Substitutions in a nanobody directed at a MarR family regulator

The target is a MarR family transcriptional regulator from Imperialibacter, or one domain of it. The site considered here is mostly helical, with adjoining loops and a short strand.

Target sequence: MQNKYGFLIEVASRQIKQAFQRKLQQSGTGLTVDQWVVLDKLSGGPKSQVQVVEAVYKDPPTVTRILDLLGRKNLVVRQADPNDRRKFSVGLTPLGQAVIAQLKPVVDEYRNQGWQGLTDEDYMHLHRVMTKIVHNFEMESAATLMNLTAISDEKAA

Starting binder, a 123-residue nanobody: EVQLVESGGGLVQPGGSLTLSCAASGFTVSSYDMAWYRQAPGKKRELVAYIFSGGFIVYMDSVKGRFTISRDNAKNSVYLQMNSLRAEDTAVYYCAKGNDDDFKDDVEGYLYWGQGTLVTVSS

The predicted pose of the binder on its target:
Amino acid sequence: MQNKYGFLIEVASRQIKQAFQRKLQQSGTGLTVDQWVVLDKLSGGPKSQVQVVEAVYKDPPTVTRILDLLGRKNLVVRQADPNDRRKFSVGLTPLGQAVIAQLKPVVDEYRNQGWQGLTDEDYMHLHRVMTKIVHNFEMESAATLMNLTAISDEKAA
Amino acid sequence: EVQLVESGGGLVQPGGSLTLSCAASGFTVSSYDMAWYRQAPGKKRELVAYIFSGGFIVYMDSVKGRFTISRDNAKNSVYLQMNSLRAEDTAVYYCAKGNDDDFKDDVEGYLYWGQGTLVTVSS
């Protein structure tokens, strides 16, 4: 049995990332795609490091390394939480904000390449299909966890 | 051994133009991010324009369309062409070099600064 949608998703994802990396490399910023994604997620405001990890779907050590690199480029800054000095939020510096805003033509060009020949209707179908697939696997995992929790509770003495 | 010497500041009337120069020694300007910052009296130092080592240029909105940052690798220098100057552009202007040898959480801990050149825009 061939799972063509899984393989096509994998191929498309790799091609999309490689194309974006080439555009970023040509821009002269020195940013990788993963670094740009972190900056983009911070454009909506400061986040805790846990929130950054969740937003970019990467393991915590990788996010820490990315944040360190972006800090050395003066694109992000850590600020202590005024209510808990052991917590830090990560935000864009003025340079980081300007980089995100002024990279927009590069990002738009890359996105237009990827959507060439596609319609708004195509996007609606893609969004619906991808959302449903993700939901199906999330609901299965949640139902399994709830069942295991219920069994464990019955055995607790 | 790293030195940044700014020059070209002075008194100009509103609408006028100035070119600031930053002569660098002890490093190659094309190998580092370079920037212009400014500090008006009673205000924090603020970014004006930034050029990445790879050539990408960023301007703050307050100067976009009026200022141009450039570098001349043969002269190991960075420039800021300032046109259509306004009273709010009055400040000490600083050339800055990216400093990727220190990781610090301070906002200005990653940049090495020159001594600055005064620009006064007044009628």
């Amino acid at each position: 049995m061939q799972n063509k949608y899984g393989f096509l998703i994998e191929v498309a994802s790799r091609q999309i990332k490689q194309a974006f990396q080439r555009k970023l490399q040509q821009s002269g910023t020195g940013l990788t795609v993963d670094q740009w994604v972190v900056l983009d997620k911070l454009s909506g405001g400061p986040k805790s490091q846990v929130q950054v990890v969740e937003a970019v779907y990467k393991d915590p050590p990788t996010v820490t390394r990315i944040l360190d690199l972006l800090g050395r480029k003066n694109l992000v800054v850590r600020q202590a939480d005024p209510n808990d000095r052991r917590k830090f939020s990560v935000g864009l510096t003025p340079l980081g904000q300007a980089v995100i805003a002024q990279l927009k033509p590069v990002v738009d060009e890359y996105r237009n390449q990827g959507w060439q020949g596609l319609t708004d209707e195509d996007y609606m179908h893609l969004h619906r299909v991808m959302t449903k697939i993700v939901h199906n696997f999330e609901m299965e995992s949640a139902a399994t966890l709830m069942n295991l929790t219920a069994i464990s509770d019955e055995k607790a003495a | 051994e790293v030195q940044l010497v700014e020059s070209g500041g002075g008194l100009v009337q509103p609408g006028g133009s100035l070119t600031l120069s930053c002569a660098a020694s002890g490093f190659t300007v094309s190998s580092y991010d370079m920037a212009w910052y400014r500090q008006a009296p009673g205000k924090k130092r603020e970014l004006v324009a930034y050029i990445f080592s790879g050539g990408f240029i960023v301007y703050m909105d307050s100067v976009k369309g009026r200022f141009t940052i450039s570098r001349d690798n043969a002269k190991n220098s960075v420039y800021l062409q300032m046109n259509s100057l306004r009273a709010e552009d009055t400040a000490v202007y600083y050339c800055a070099k990216g400093n990727d040898d220190d990781f610090k959480d301070d906002v200005e801990g990653y940049l090495y600064w020159g001594q600055g050149t005064l620009v006064t825009v007044s009628s």

Residues are numbered sequentially along each chain, without an antibody scheme. The site takes in target residues S27 to T29, L67, D68, G71 to R78, and much of T93 to L103. All structures and binding effects are model predictions, and experiments might show otherwise. Each design is made from, and compared with, the best so far, called the incumbent.

1. F56Y adds a hydroxyl in CDR2 of the starting binder, whose placement on the target is too uncertain to assign contacts. The substitution is predicted to compromise affinity. The variant cannot be placed reliably either, so contacts offer no explanation, and F56 stays.

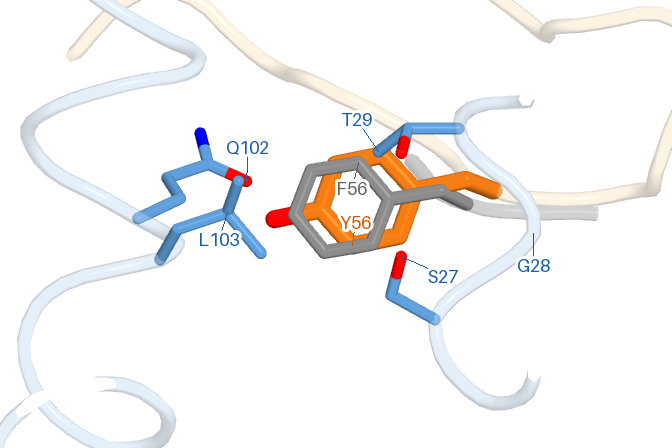
F56Y with target S27, G28, T29, Q102 and L103, showing the old side chain in gray, the new in orange and target residues in blue. These views use one predicted model apiece and draw its polar contacts as dashes; the description keeps to bonds found in a majority of the models.

2. D102G removes an acidic CDR3 side chain whose contacts are likewise unknown. Adding it to the binder should make binding tighter, and this design becomes the incumbent. The nanobody now takes a defined position, although its G102 makes no lasting contact. The benefit may be indirect, arising from greater backbone freedom or less charge in a very acidic loop.

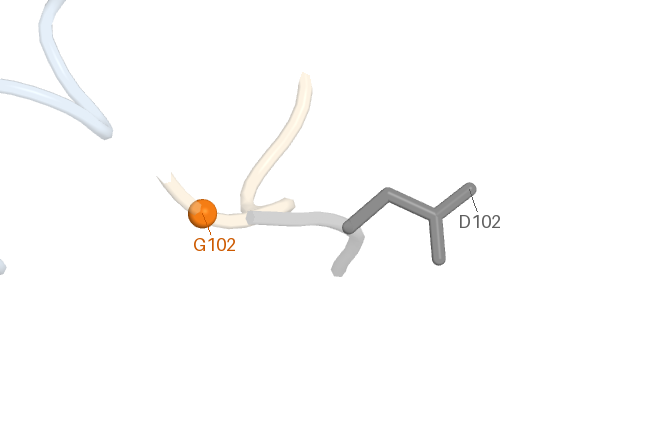
D102G, with the old binder laid onto the new pose and no target residue near enough to draw.

3. G55H replaces a CDR2 glycine that grazes target S27 and G28. Predicted binding is essentially unchanged, and the incumbent stands. The histidine only brushes the same pair, which suggests a peripheral position. Binder F52, V58 and F103 gain contacts with target L95, Q102 and V77, respectively, without evident benefit.

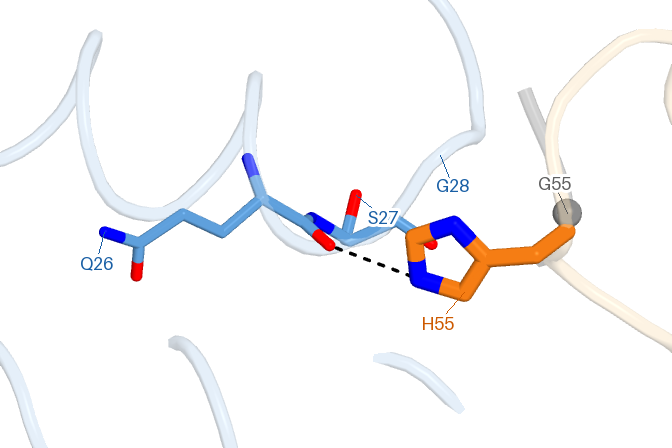
G55H beside target Q26, S27 and G28.

4. Y110R replaces a CDR3 tyrosine lying against target G71, R72 and N74. Modelled against the target, the variant shows a gain in affinity and is carried forward. The arginine keeps contact with target N74 and hydrogen-bonds to the backbone of G71, while binder F52 reaches target L95. A long side chain rich in hydrogen-bond donors probably suits the backbone carbonyls near this helix end.

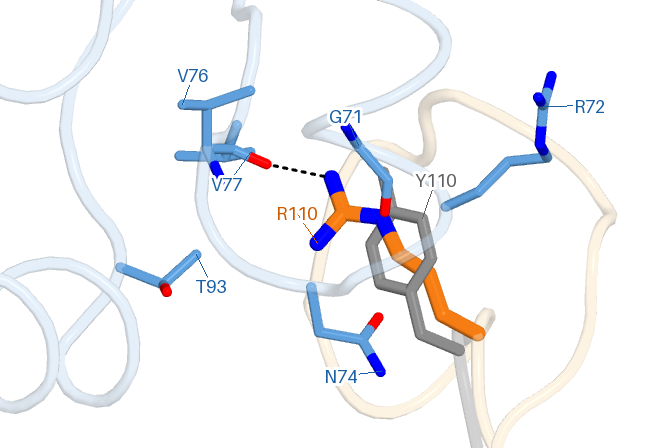
Y110R among target G71, R72, N74, V76, V77 and T93.

5. F52H alters a CDR2 ring that rests on target T29, L75, L95 and V99. The result is expected to be a far looser binder than the incumbent and is set aside. The nanobody no longer has a reliable placement, perhaps because the smaller, polar imidazole is a poor match for this largely hydrophobic patch.

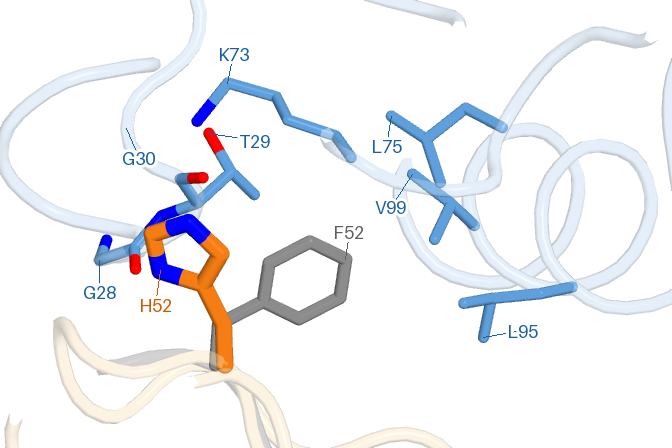
F52H with nearby target residues, including T29, L75, L95 and V99.

6. Y59V and G98L are made together. In CDR2, Y59 hydrogen-bonds through its backbone to target Q102, while G98 in CDR3 has no persistent partner. The pair boosts predicted affinity, and both are kept. Binder V59 preserves the backbone bond, L98 meets target K73 and N74, and binder M60 gains contact with target A98. The leucine may fill unused space, but neither substitution is tested alone, so credit cannot be assigned.

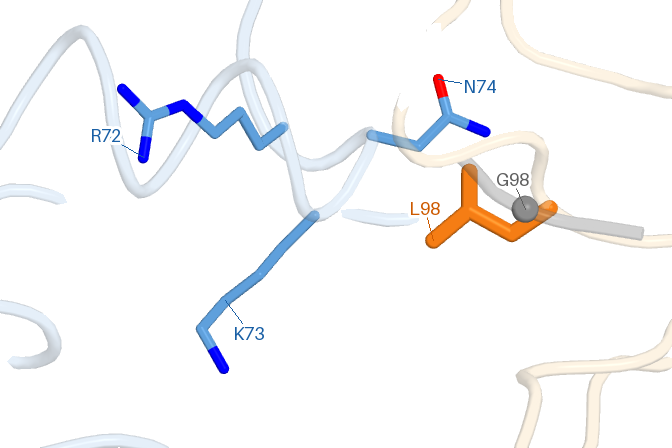
G98L beside target R72, K73 and N74.

7. G109D changes a CDR3 glycine that has no regular contact with the target. Adding it is expected to tighten binding, and the design becomes the incumbent. The aspartate also finds no stable partner. Binder F103 gains target L67 and D68, while binder L98 and R110 lose their packing against target N74. A shift in the loop may be responsible, since no direct contact explains the gain.

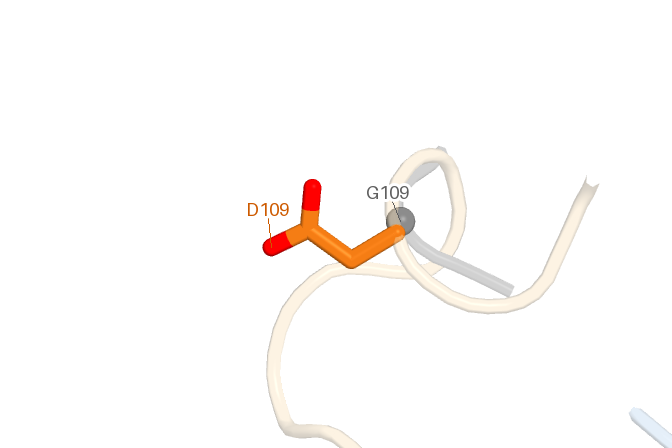
G109D, with no target residue close enough to be shown.

8. L98Y enlarges the binder residue that leans on target K73. In the model, binding is severely impaired, so leucine is retained. The tyrosine touches target N74 instead. Binder V58 gains target A98, but binder F52 loses target L95, and F103 loses target L67 and D68. The bulkier ring plausibly pushes both phenylalanines away from these partners.

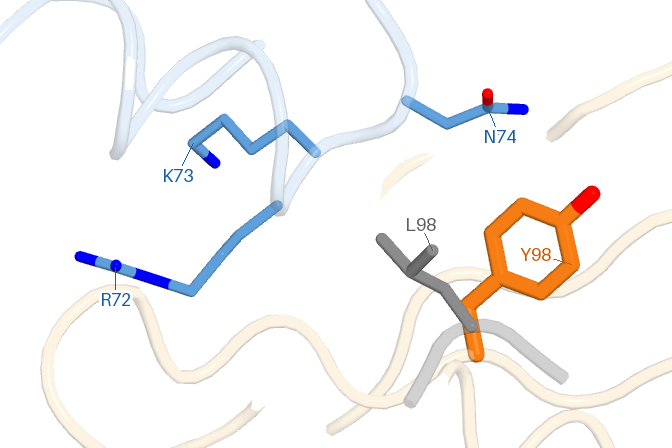
L98Y beside target R72, K73 and N74.

9. G54A adds a methyl group to a CDR2 residue in marginal contact with target G28. Evaluated against the target, the variant shows no appreciable change in computed affinity and is not adopted. The alanine sits more firmly against G28, and binder F56 forms a main-chain hydrogen bond with that same residue. This edge seems to have room for a small side chain without needing one.

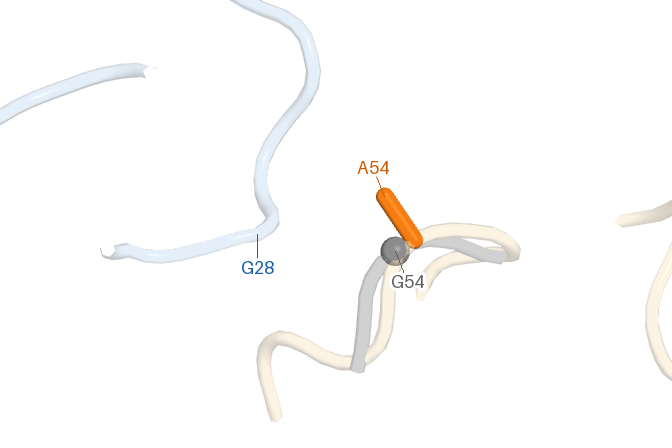
G54A next to target G28.

10. F52L puts an aliphatic side chain in place of the ring that now covers target T29, L95 and V99. The design is predicted to bind far more loosely than the incumbent, which stands. Leucine retains only T29. Binder F103 loses target L67 and D68, and the salt bridge from binder D105 to target R78 breaks; new contacts at target G28 and A98 do not compensate. Hydrophobicity alone appears insufficient without the reach of the ring.

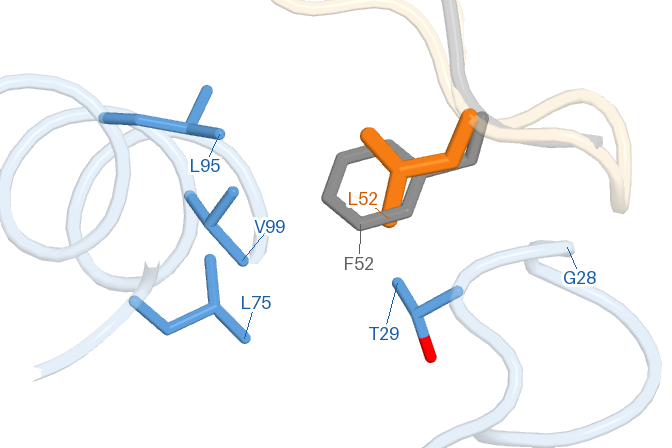
F52L with target G28, T29, L75, L95 and V99.

11. F56N replaces a CDR2 ring nestled among target S27, G28, T29, Q102 and L103. The substitution severely compromises predicted affinity and is dropped. No dependable binding arrangement remains. A small amide probably cannot span these two target segments, and the earlier tyrosine result suggests that added polarity is unwelcome even when the ring is kept.

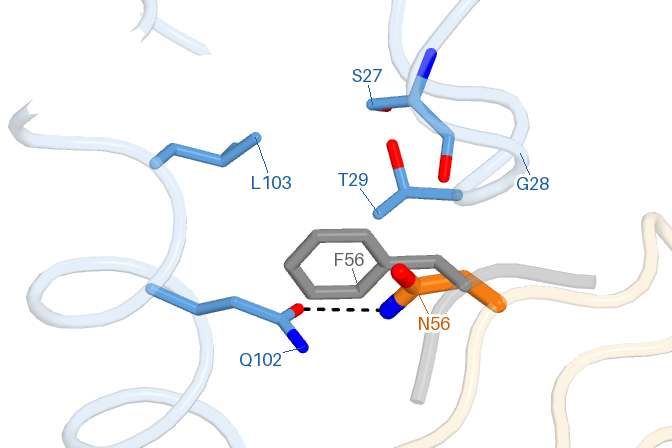
F56N with target S27, G28, T29, Q102 and L103.

12. F103D introduces a charge where a CDR3 ring contacts target L67, D68, G71, V76 and R78. According to the model, it should make binding much weaker, so phenylalanine stays. The aspartate holds no lasting contact. Although binder V58 gains target A98, binder D105 loses its salt bridge and R110 its bond to the target V76 backbone. The ring likely anchors the loop for these polar interactions.

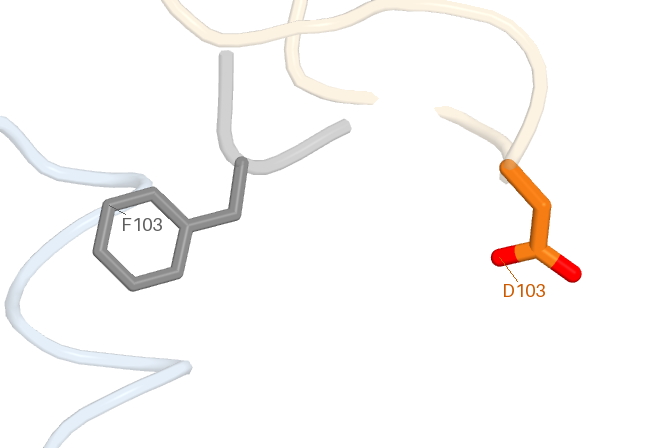
F103D, with the old binder superposed on the new pose and no target residue within drawing range.

13. R110Y restores the starting tyrosine where arginine now hydrogen-bonds to target N74 and the backbones of G71 and V76. Predicted binding is greatly impaired, and arginine is kept. The tyrosine lies against target G71 and R72 without those bonds, and binder F52 and F103 each lose some packing. Gains elsewhere, including a salt bridge from binder D33 to target K73, do not offset this. Together with design 4, this points to the arginine's hydrogen bonds as its advantage.

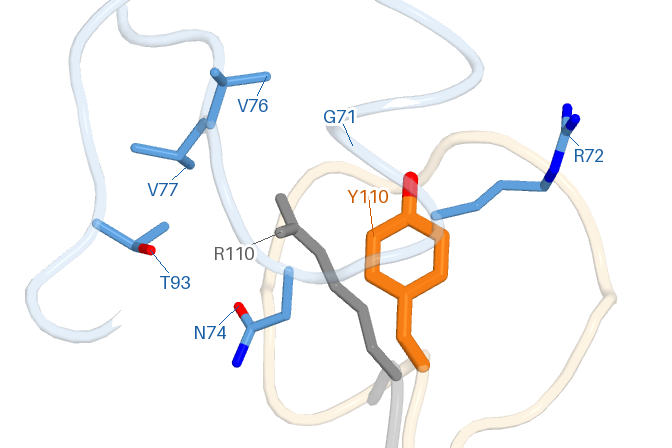
R110Y among target G71, R72, N74, V76, V77 and T93.

14. F52S exchanges the ring over target T29, L95 and V99 for a small polar side chain. The variant shows a large loss in computed affinity and is discarded. Serine hydrogen-bonds to the backbone of target G28 instead. The backbone bond to target Q102 passes from binder V59 to I57, and binder M60 leaves target P94, suggesting that CDR2 slips once the ring is gone.

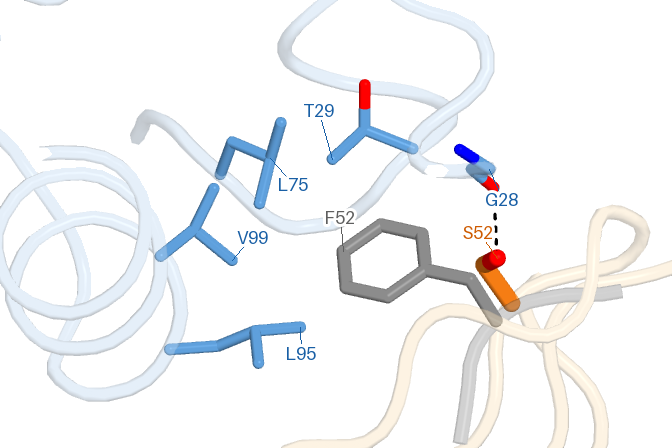
F52S with target G28, T29, L75, L95 and V99.

15. F103T places a short, neutral residue where the binder's ring meets target L67, D68, G71, V76 and R78. The result is predicted to be a looser binder than the incumbent, which is retained. Threonine has no steady partner, and the binder's links to target R78 and the V76 backbone are again lost, despite new contacts at target G28 and N74. The penalty is milder than with aspartate, possibly because threonine brings no negative charge toward target D68.

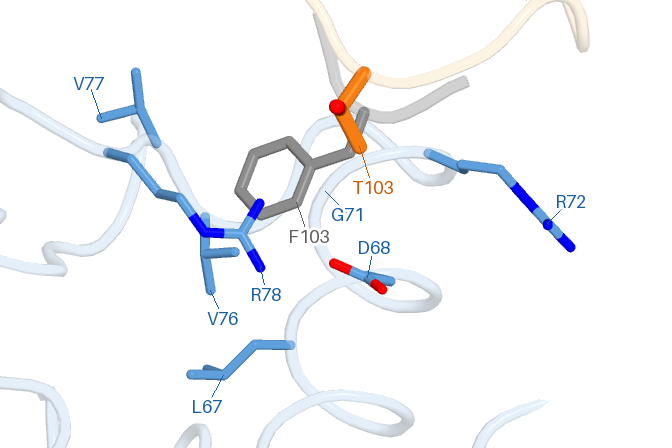
F103T with target L67, D68, G71, R72, V76, V77 and R78.

The best of the series is design 7, which carries Y59V, G98L, D102G, G109D and Y110R. It is predicted to bind far better than the starting nanobody, and its interface is modelled with confidence.

Final sequence: EVQLVESGGGLVQPGGSLTLSCAASGFTVSSYDMAWYRQAPGKKRELVAYIFSGGFIVVMDSVKGRFTISRDNAKNSVYLQMNSLRAEDTAVYYCAKLNDDGFKDDVEDRLYWGQGTLVTVSS

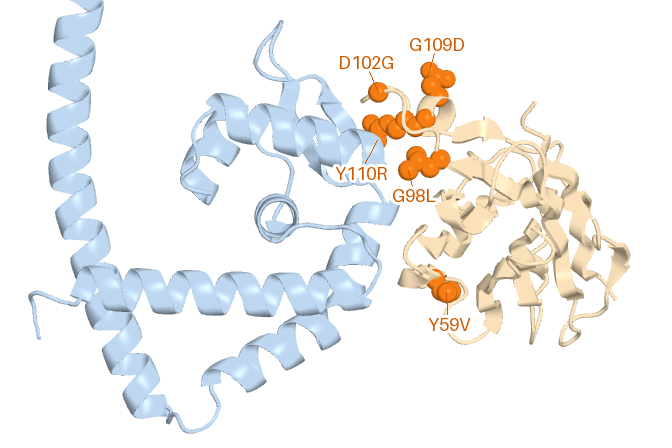
The final complex, with the target pale blue, the binder pale orange and side chains that differ from the start as orange spheres.

The predictions favor a binder that holds this target in two places. In CDR2, F52 covers target T29, L95 and V99, and F56 bridges target S27 to T29 with Q102 and L103. Binder L47, Y50, V58 and M60 extend the nonpolar contact around target L95, while position 59 bonds to target Q102 through its backbone, as either tyrosine or valine. In CDR3, F103 lies between the target's helix and strand, D105 pairs with target R78, and R110 supplies hydrogen bonds to target G71, N74 and V76.

The models also prefer glycine at binder position 102 and aspartate at 109 over the starting residues, although neither steadily touches the target, and they are indifferent to the substitutions tried at 54 and 55. They disfavor smaller or more polar replacements for the three interface phenylalanines, and tyrosine in place of the binder's L98 or R110.